The target is the ascorbate-specific PTS system EIIA component from Lacrimispora, possibly just one domain of it: MSIINEKCIALRLDASDAQEGIVKAGQVLLQEGYIRQEYIDAMLKNFEKNGPYFAIAPGFAMPHARPEDGVIQSGISLITLKTPVPFGSSNDPVKLIMALATSSDNEHLEFMTKIAGILGKEQVIERLYQCMTADEAMSIINND

Our starting binder is a nanobody, numbered straight along its chain rather than by an antibody scheme: EVQLVESGGGLVQAGGSLRLSCVASGITSSLILAAWYRQPPGNERDWVATIFITTTIYADSVKGRFTVSRDNAKNTLYLQMNSLEPEDTATYYCWDWASIIWGQGTLVTVSS

In silico complex, binder last:
Amino acid sequence: MSIINEKCIALRLDASDAQEGIVKAGQVLLQEGYIRQEYIDAMLKNFEKNGPYFAIAPGFAMPHARPEDGVIQSGISLITLKTPVPFGSSNDPVKLIMALATSSDNEHLEFMTKIAGILGKEQVIERLYQCMTADEAMSIINND
Amino acid sequence: EVQLVESGGGLVQAGGSLRLSCVASGITSSLILAAWYRQPPGNERDWVATIFITTTIYADSVKGRFTVSRDNAKNTLYLQMNSLEPEDTATYYCWDWASIIWGQGTLVTVSS
């Protein structure tokens, strides 16, 4: 089962800073009806309050907020940045951002399990970063 | 409300070992995606390691020396630190991704 809608993949985007990267990752979900604007606002507030806690691996950030912060339905987005940007983390610069929205505990665990499987793939962050099409990214995400 | 409490820090000689613990309490968090960070004196908080279900990822500076693990029954995250060096001196924080909270930190001092 694919956890990502092909329309939620946007590659080689421009972002001048971490905040713009978070906004663009969230806008992909907003545009496809997964979240309300307040979810993006909440992700930015979490970043401001807690620092770059969601930069969880070299080059990779996974911003999120809580279900009550505006999730319509569970989904993830994947974006890559044409120019990697600093988030203020030792994992900088960030070049791959995966925004996660989940509406229930069961879906949360399901999505987390699938994402963990993706992150366990050999050199997956670099492989995804090099993708030029959503089909390429989907192939990496869905193949064992 | 979810709370994270780190423990196990202290003074240790270079070359020594420590095991840090982070106990999660409150409504939900199982530390499914969790991380250790450290803040050296006078410096920014640096990422140390992430555990994501069964996948573990480490900062280059600690690979081979530090091991992260989790005991789901006790809602506890561990950081085993071996071959400690003075550069590992820092306040160590655990962090739970789902609940978006930090612990209070535990100080590790490595003396030469």

The site spans the target's helical N46, N50, Y53 and F54, loops carrying I56, M62, H64, R66 and S90, the strand residue L100, and a helical stretch from D105 to G120. All structures and binding effects here are computed, not measured, and may be mistaken. Each round applies swaps to the binder's best version so far, the baseline.

We begin with T50D in CDR2, where the threonine hydrogen-bonds to the backbone of target I56. The design ranks far lower, and the baseline stays. No reliable pose emerges, so we can only suspect that a charge is poorly tolerated against this loop.

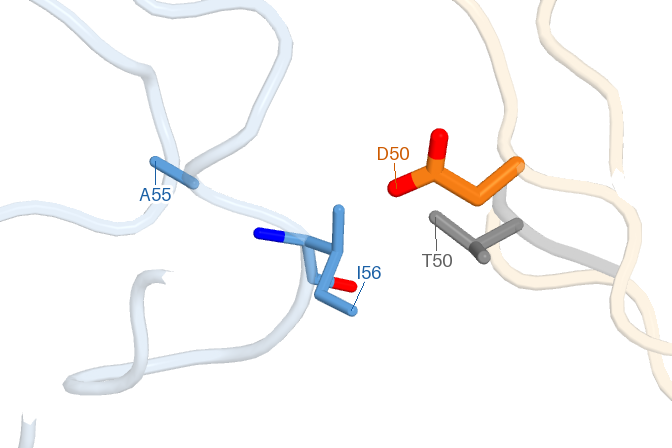
T50D beside target A55 and I56, with the old side chain gray, the new one orange and target residues blue. Only one of the repeated predictions is pictured each time, with dashes for its possible hydrogen bonds; the description keeps to bonds found in a majority of the models.

Round two is T55V/A98Y. In CDR2, T55 hydrogen-bonds to the backbone of target A116; in CDR3, A98 only grazes target H64 and H108. The pair is predicted to strengthen binding and becomes the baseline. Valine rests against target A116 and G120, while tyrosine meets H108 and hydrogen-bonds to R66. The longer reach at 98 plausibly helps, though this round cannot divide the credit.

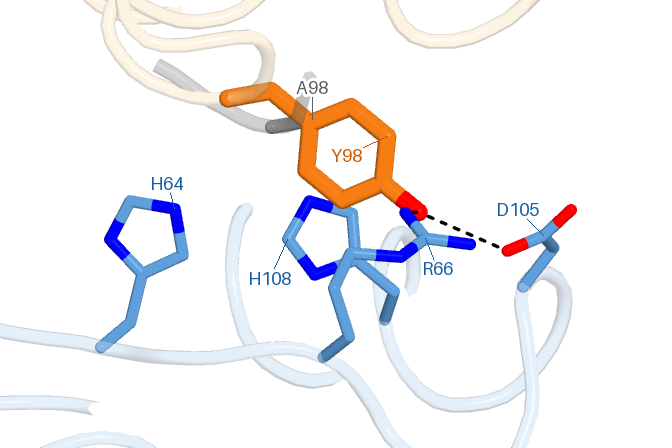
A98Y with target H64, R66, D105 and H108.

Next, V55I enlarges the valine lying on target A116 and G120. The ranking is essentially unchanged, so we keep valine. Isoleucine also reaches target L119, but that extra contact apparently adds little.

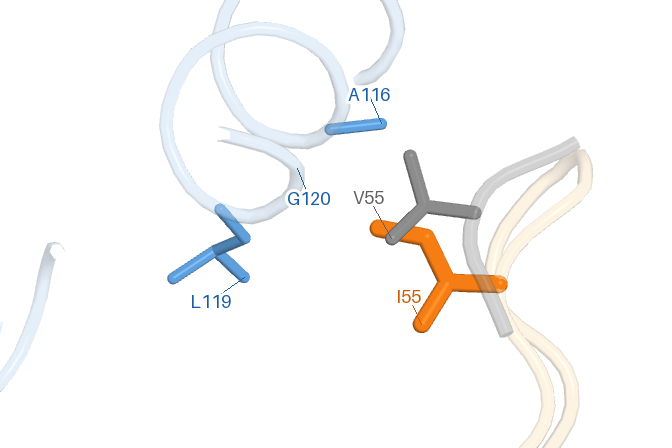
V55I with target A116, L119 and G120.

Now consider L33M/Y98K. L33, in CDR1, touches target I56 and M112, and Y98 engages target R66 and H108. The modelled interaction gets much weaker, and we discard both swaps. Lysine forms a salt bridge with target D105, but methionine loses I56, and binder W97 loses its hydrogen bond to target M62. The new charge pair seems a poor trade for those contacts.

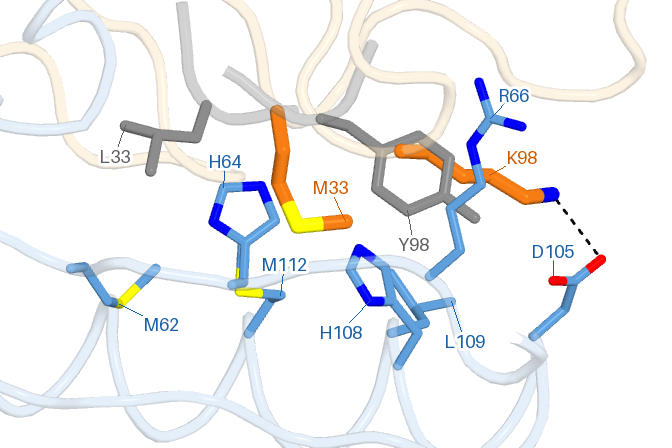
L33M/Y98K amid target M62, H64, R66, D105, H108 and M112.

Round five, L33I/V55E, changes that same leucine and the valine on target A116 and G120. This ranks lower and is set aside. Isoleucine keeps only target M112, and glutamate only G120. Either the altered branching or a charge on a nonpolar patch could be responsible.

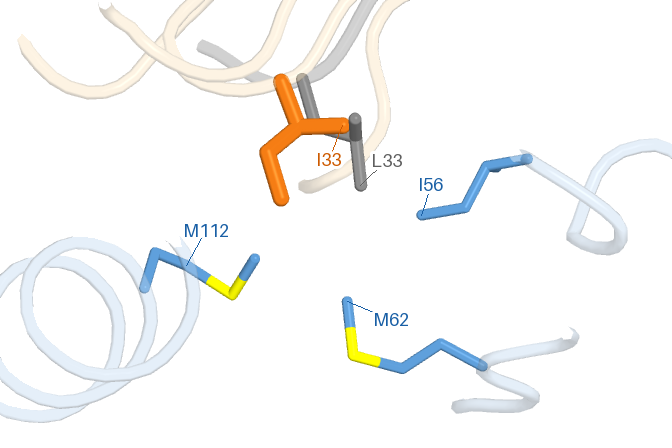
L33I with target I56, M62 and M112.

With I100M we replace a CDR3 isoleucine touching target N46, N50, F54 and H64. The modelled interface improves greatly, giving us a new baseline. Methionine keeps N46, F54 and H64, its backbone hydrogen-bonds to N50, and binder W95 gains contact with N50 too. A flexible, unbranched side chain probably lets the loop settle more closely.

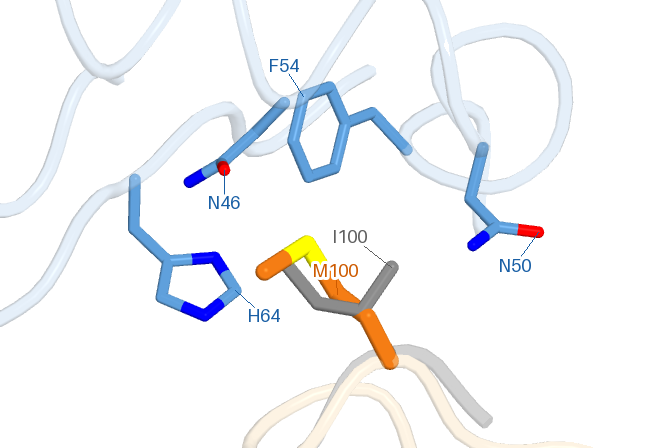
I100M with target N46, N50, F54 and H64.

Then comes I57L/Y98I. Binder I57, in CDR2, sits against target A57, and Y98 against target H108. The pair is predicted to weaken binding sharply, so the baseline holds. Leucine merely brushes target I56 and L119, while isoleucine trades H108 for D105 and a backbone hydrogen bond to R66. Framework W47 also loses target P58 and S90, suggesting the disturbance spreads.

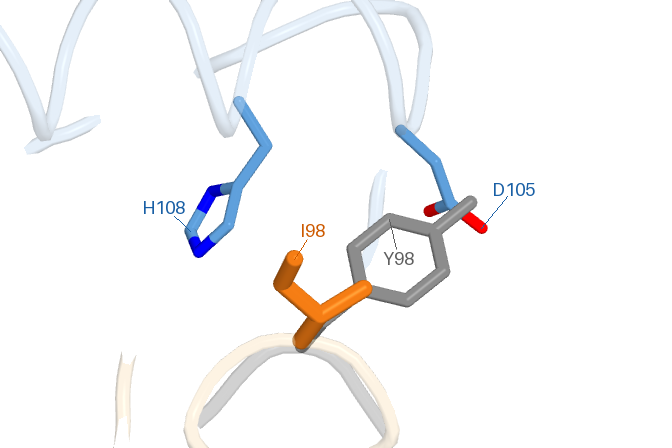
Y98I near target D105 and H108, with the old binder overlaid on the new pose.

Round eight is T50H/W95V. T50 has its hydrogen bond to target I56, while W95, in CDR3, contacts target N50 and Y53 and hydrogen-bonds to the Y53 backbone. The design ranks much lower and is dropped. Histidine makes only glancing contact, and valine nothing lasting. Histidine may be too bulky for its spot, and valine too short.

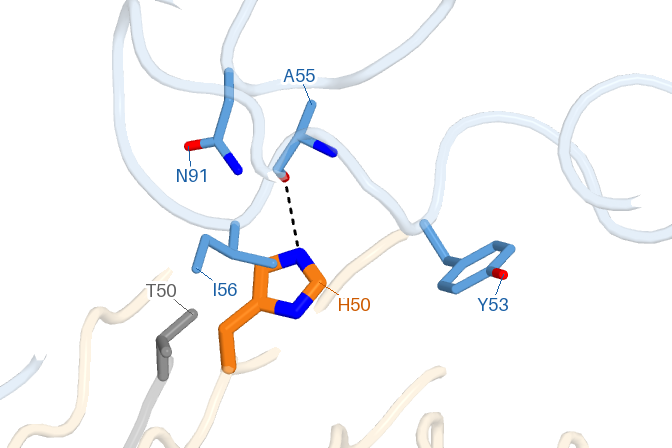
T50H with target Y53, A55, I56 and N91.

T50V/W95H revisits those two residues, facing target I56 and N50/Y53 respectively. The modelled interface deteriorates badly, and we keep neither swap. Histidine retains only Y53, and valine has no stable partner. Valine is threonine's shape without the hydroxyl, which hints that the hydroxyl matters, although the lost tryptophan could also explain the result.

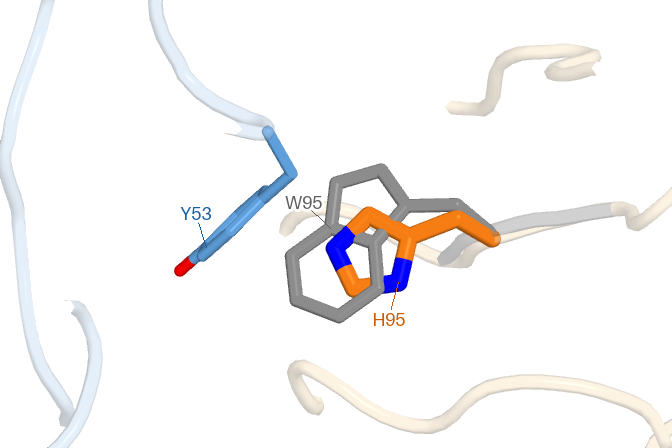
W95H beside target Y53, with the old binder overlaid on the new pose.

Now we take I32D/F52V. In CDR1, I32 touches target M112; in CDR2, F52 spreads over target I56, M62, M112, I115, A116 and L119. The modelled interaction gets stronger, and both swaps enter the baseline. Aspartate hardly engages the target, and valine keeps just A116 and L119. However, binder T50, I53 and V55 gain contacts with target I56, M112 and L119, respectively. Removing the ring may let CDR2 sit closer, but neither swap is tested alone.

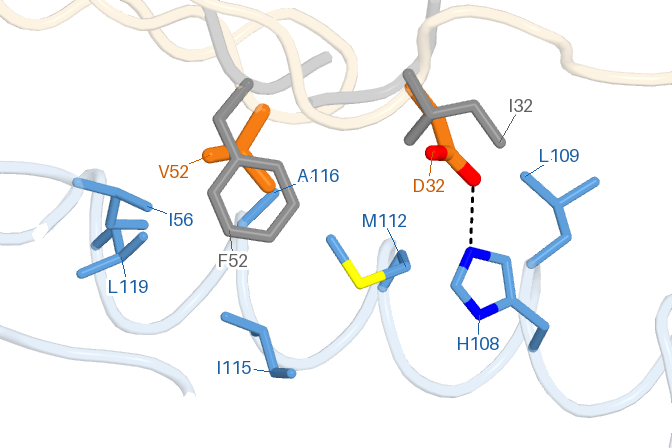
I32D/F52V with target I56, H108, M112, A116 and L119.

Round eleven is W97R/Y98F. W97, in CDR3, lies among target M62, H64, L100, H108 and M112, with hydrogen bonds to M62 and H64. Y98 touches target H108 and now hydrogen-bonds to D105. The pair ranks lower, leaving the baseline in place. Arginine reaches only target H64 and T102, and phenylalanine makes just a backbone hydrogen bond to R66. Losing the indole's fit or the tyrosine's hydroxyl could each be costly.

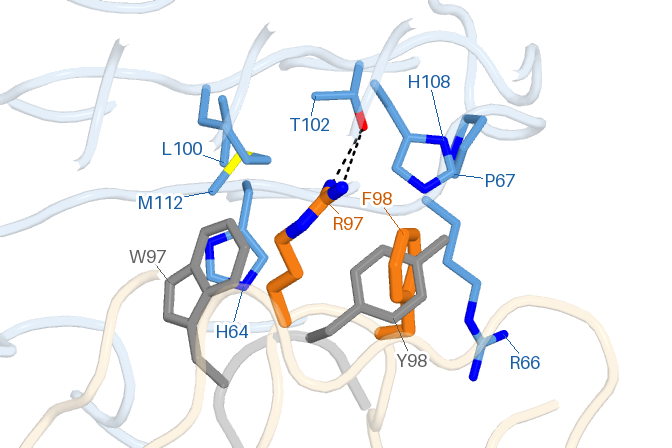
W97R/Y98F with target H64, R66, L100, T102, H108 and M112.

In L33V/W95V, we shrink the leucine touching target I56, M62 and M112 and the tryptophan against target N50 and Y53. This is predicted to weaken binding and is not carried forward. V33 holds only M112, and V95 only Y53, so both probably leave space unfilled.

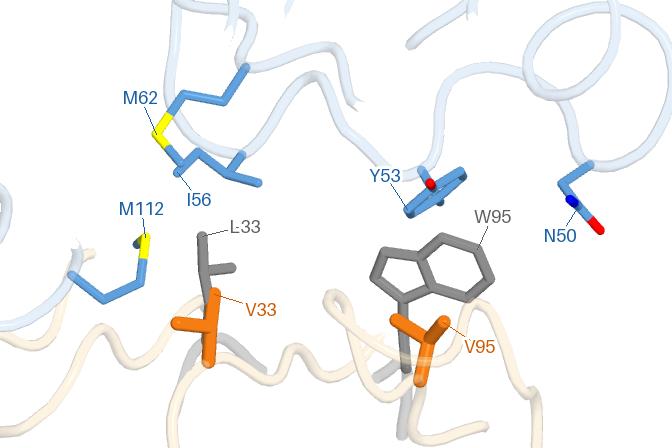
L33V/W95V with target N50, Y53, I56, M62 and M112.

Next is V52Y/M100T, replacing the valine on target A116 and L119 and the methionine on target N46, N50 and F54. The ranking falls steeply, and the baseline stands. The pose shifts: tyrosine contacts target I56, M62, H64 and M112 and hydrogen-bonds to H108, while threonine scarcely reaches R66. Binder L33 loses its former partners, so the ring may be displacing it just as methionine's support disappears.

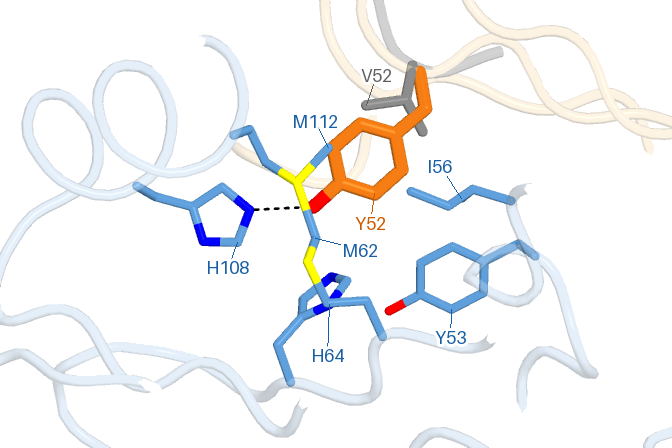
V52Y with target I56, M62, H64, H108 and M112, the old binder overlaid on the new pose.

W97L changes only the tryptophan nestled among target M62, H64, L100, H108 and M112. The modelled interface deteriorates severely, so tryptophan stays. Leucine keeps H64 and finds target F54 and I56, but gives up the others, including the M62 hydrogen bond. This pocket appears to need the indole's breadth and hydrogen-bond donor, beyond simple hydrophobicity.

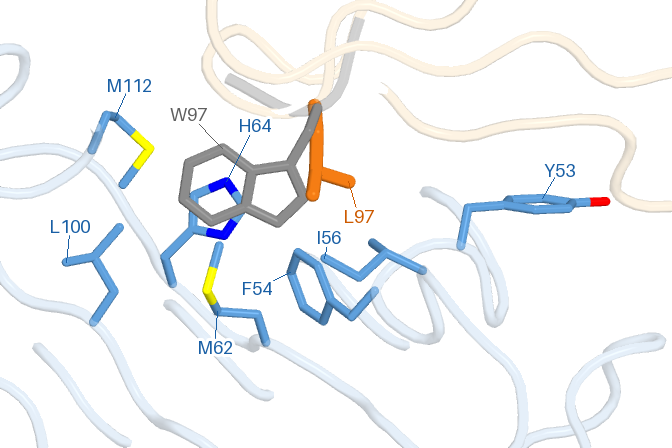
W97L with target F54, I56, M62, H64, L100 and M112.

Y98A restores the starting alanine where tyrosine touches target H108 and hydrogen-bonds to D105. The modelled interaction gets far weaker, and we retain tyrosine. Alanine only skims H108, and binder L33 and V52 shed contacts too. This isolated change supports tyrosine's contribution and suggests it steadies the wider interface.

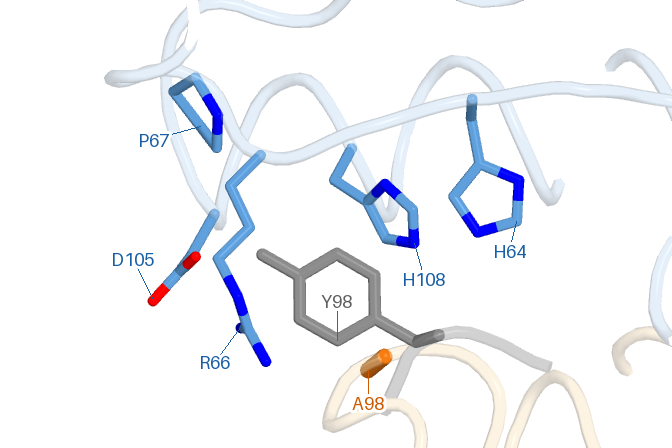
Y98A with target H64, R66, D105 and H108.

The best design overall is therefore the one from round ten, carrying I32D/F52V/T55V/A98Y/I100M. It ranks far higher than the start, and its interface is predicted with confidence: EVQLVESGGGLVQAGGSLRLSCVASGITSSLDLAAWYRQPPGNERDWVATIVITVTIYADSVKGRFTVSRDNAKNTLYLQMNSLEPEDTATYYCWDWYSMIWGQGTLVTVSS

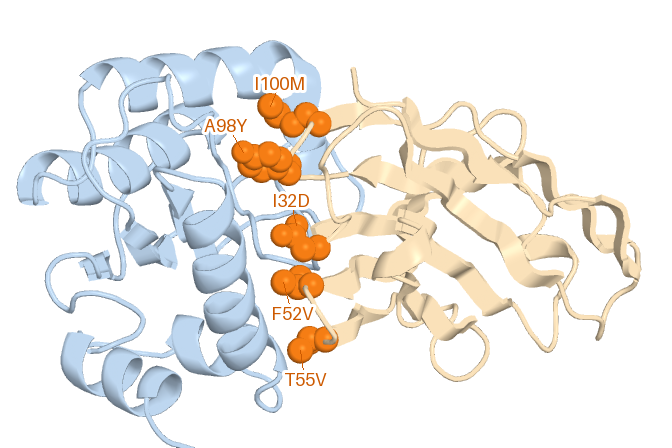
The whole final complex, with the target pale blue, the binder pale orange and side chains differing from the start as orange spheres.

So what does this target want from a binder? The predictions favor a CDR3 with tryptophan at 97 filling the pocket around target M62 and H64, tyrosine at 98 against target H108 and D105, and flexible methionine at 100 beside target N46, N50 and F54. They also favor threonine at 50, hydrogen-bonded to the target I56 backbone, and modest nonpolar side chains at 52 and 55 along target A116 to G120. With evidence only from paired swaps, they support L33 on target I56, M62 and M112, W95 on target N50 and Y53, and I57 on target A57, and they allow aspartate at the peripheral position 32.

The clearest things to avoid are aspartate at 50 and shrinking the aromatic side chains at 97 and 98. Charges at 55, 97 and 98, and a large ring at 52, are also disfavored, though always in company with another swap.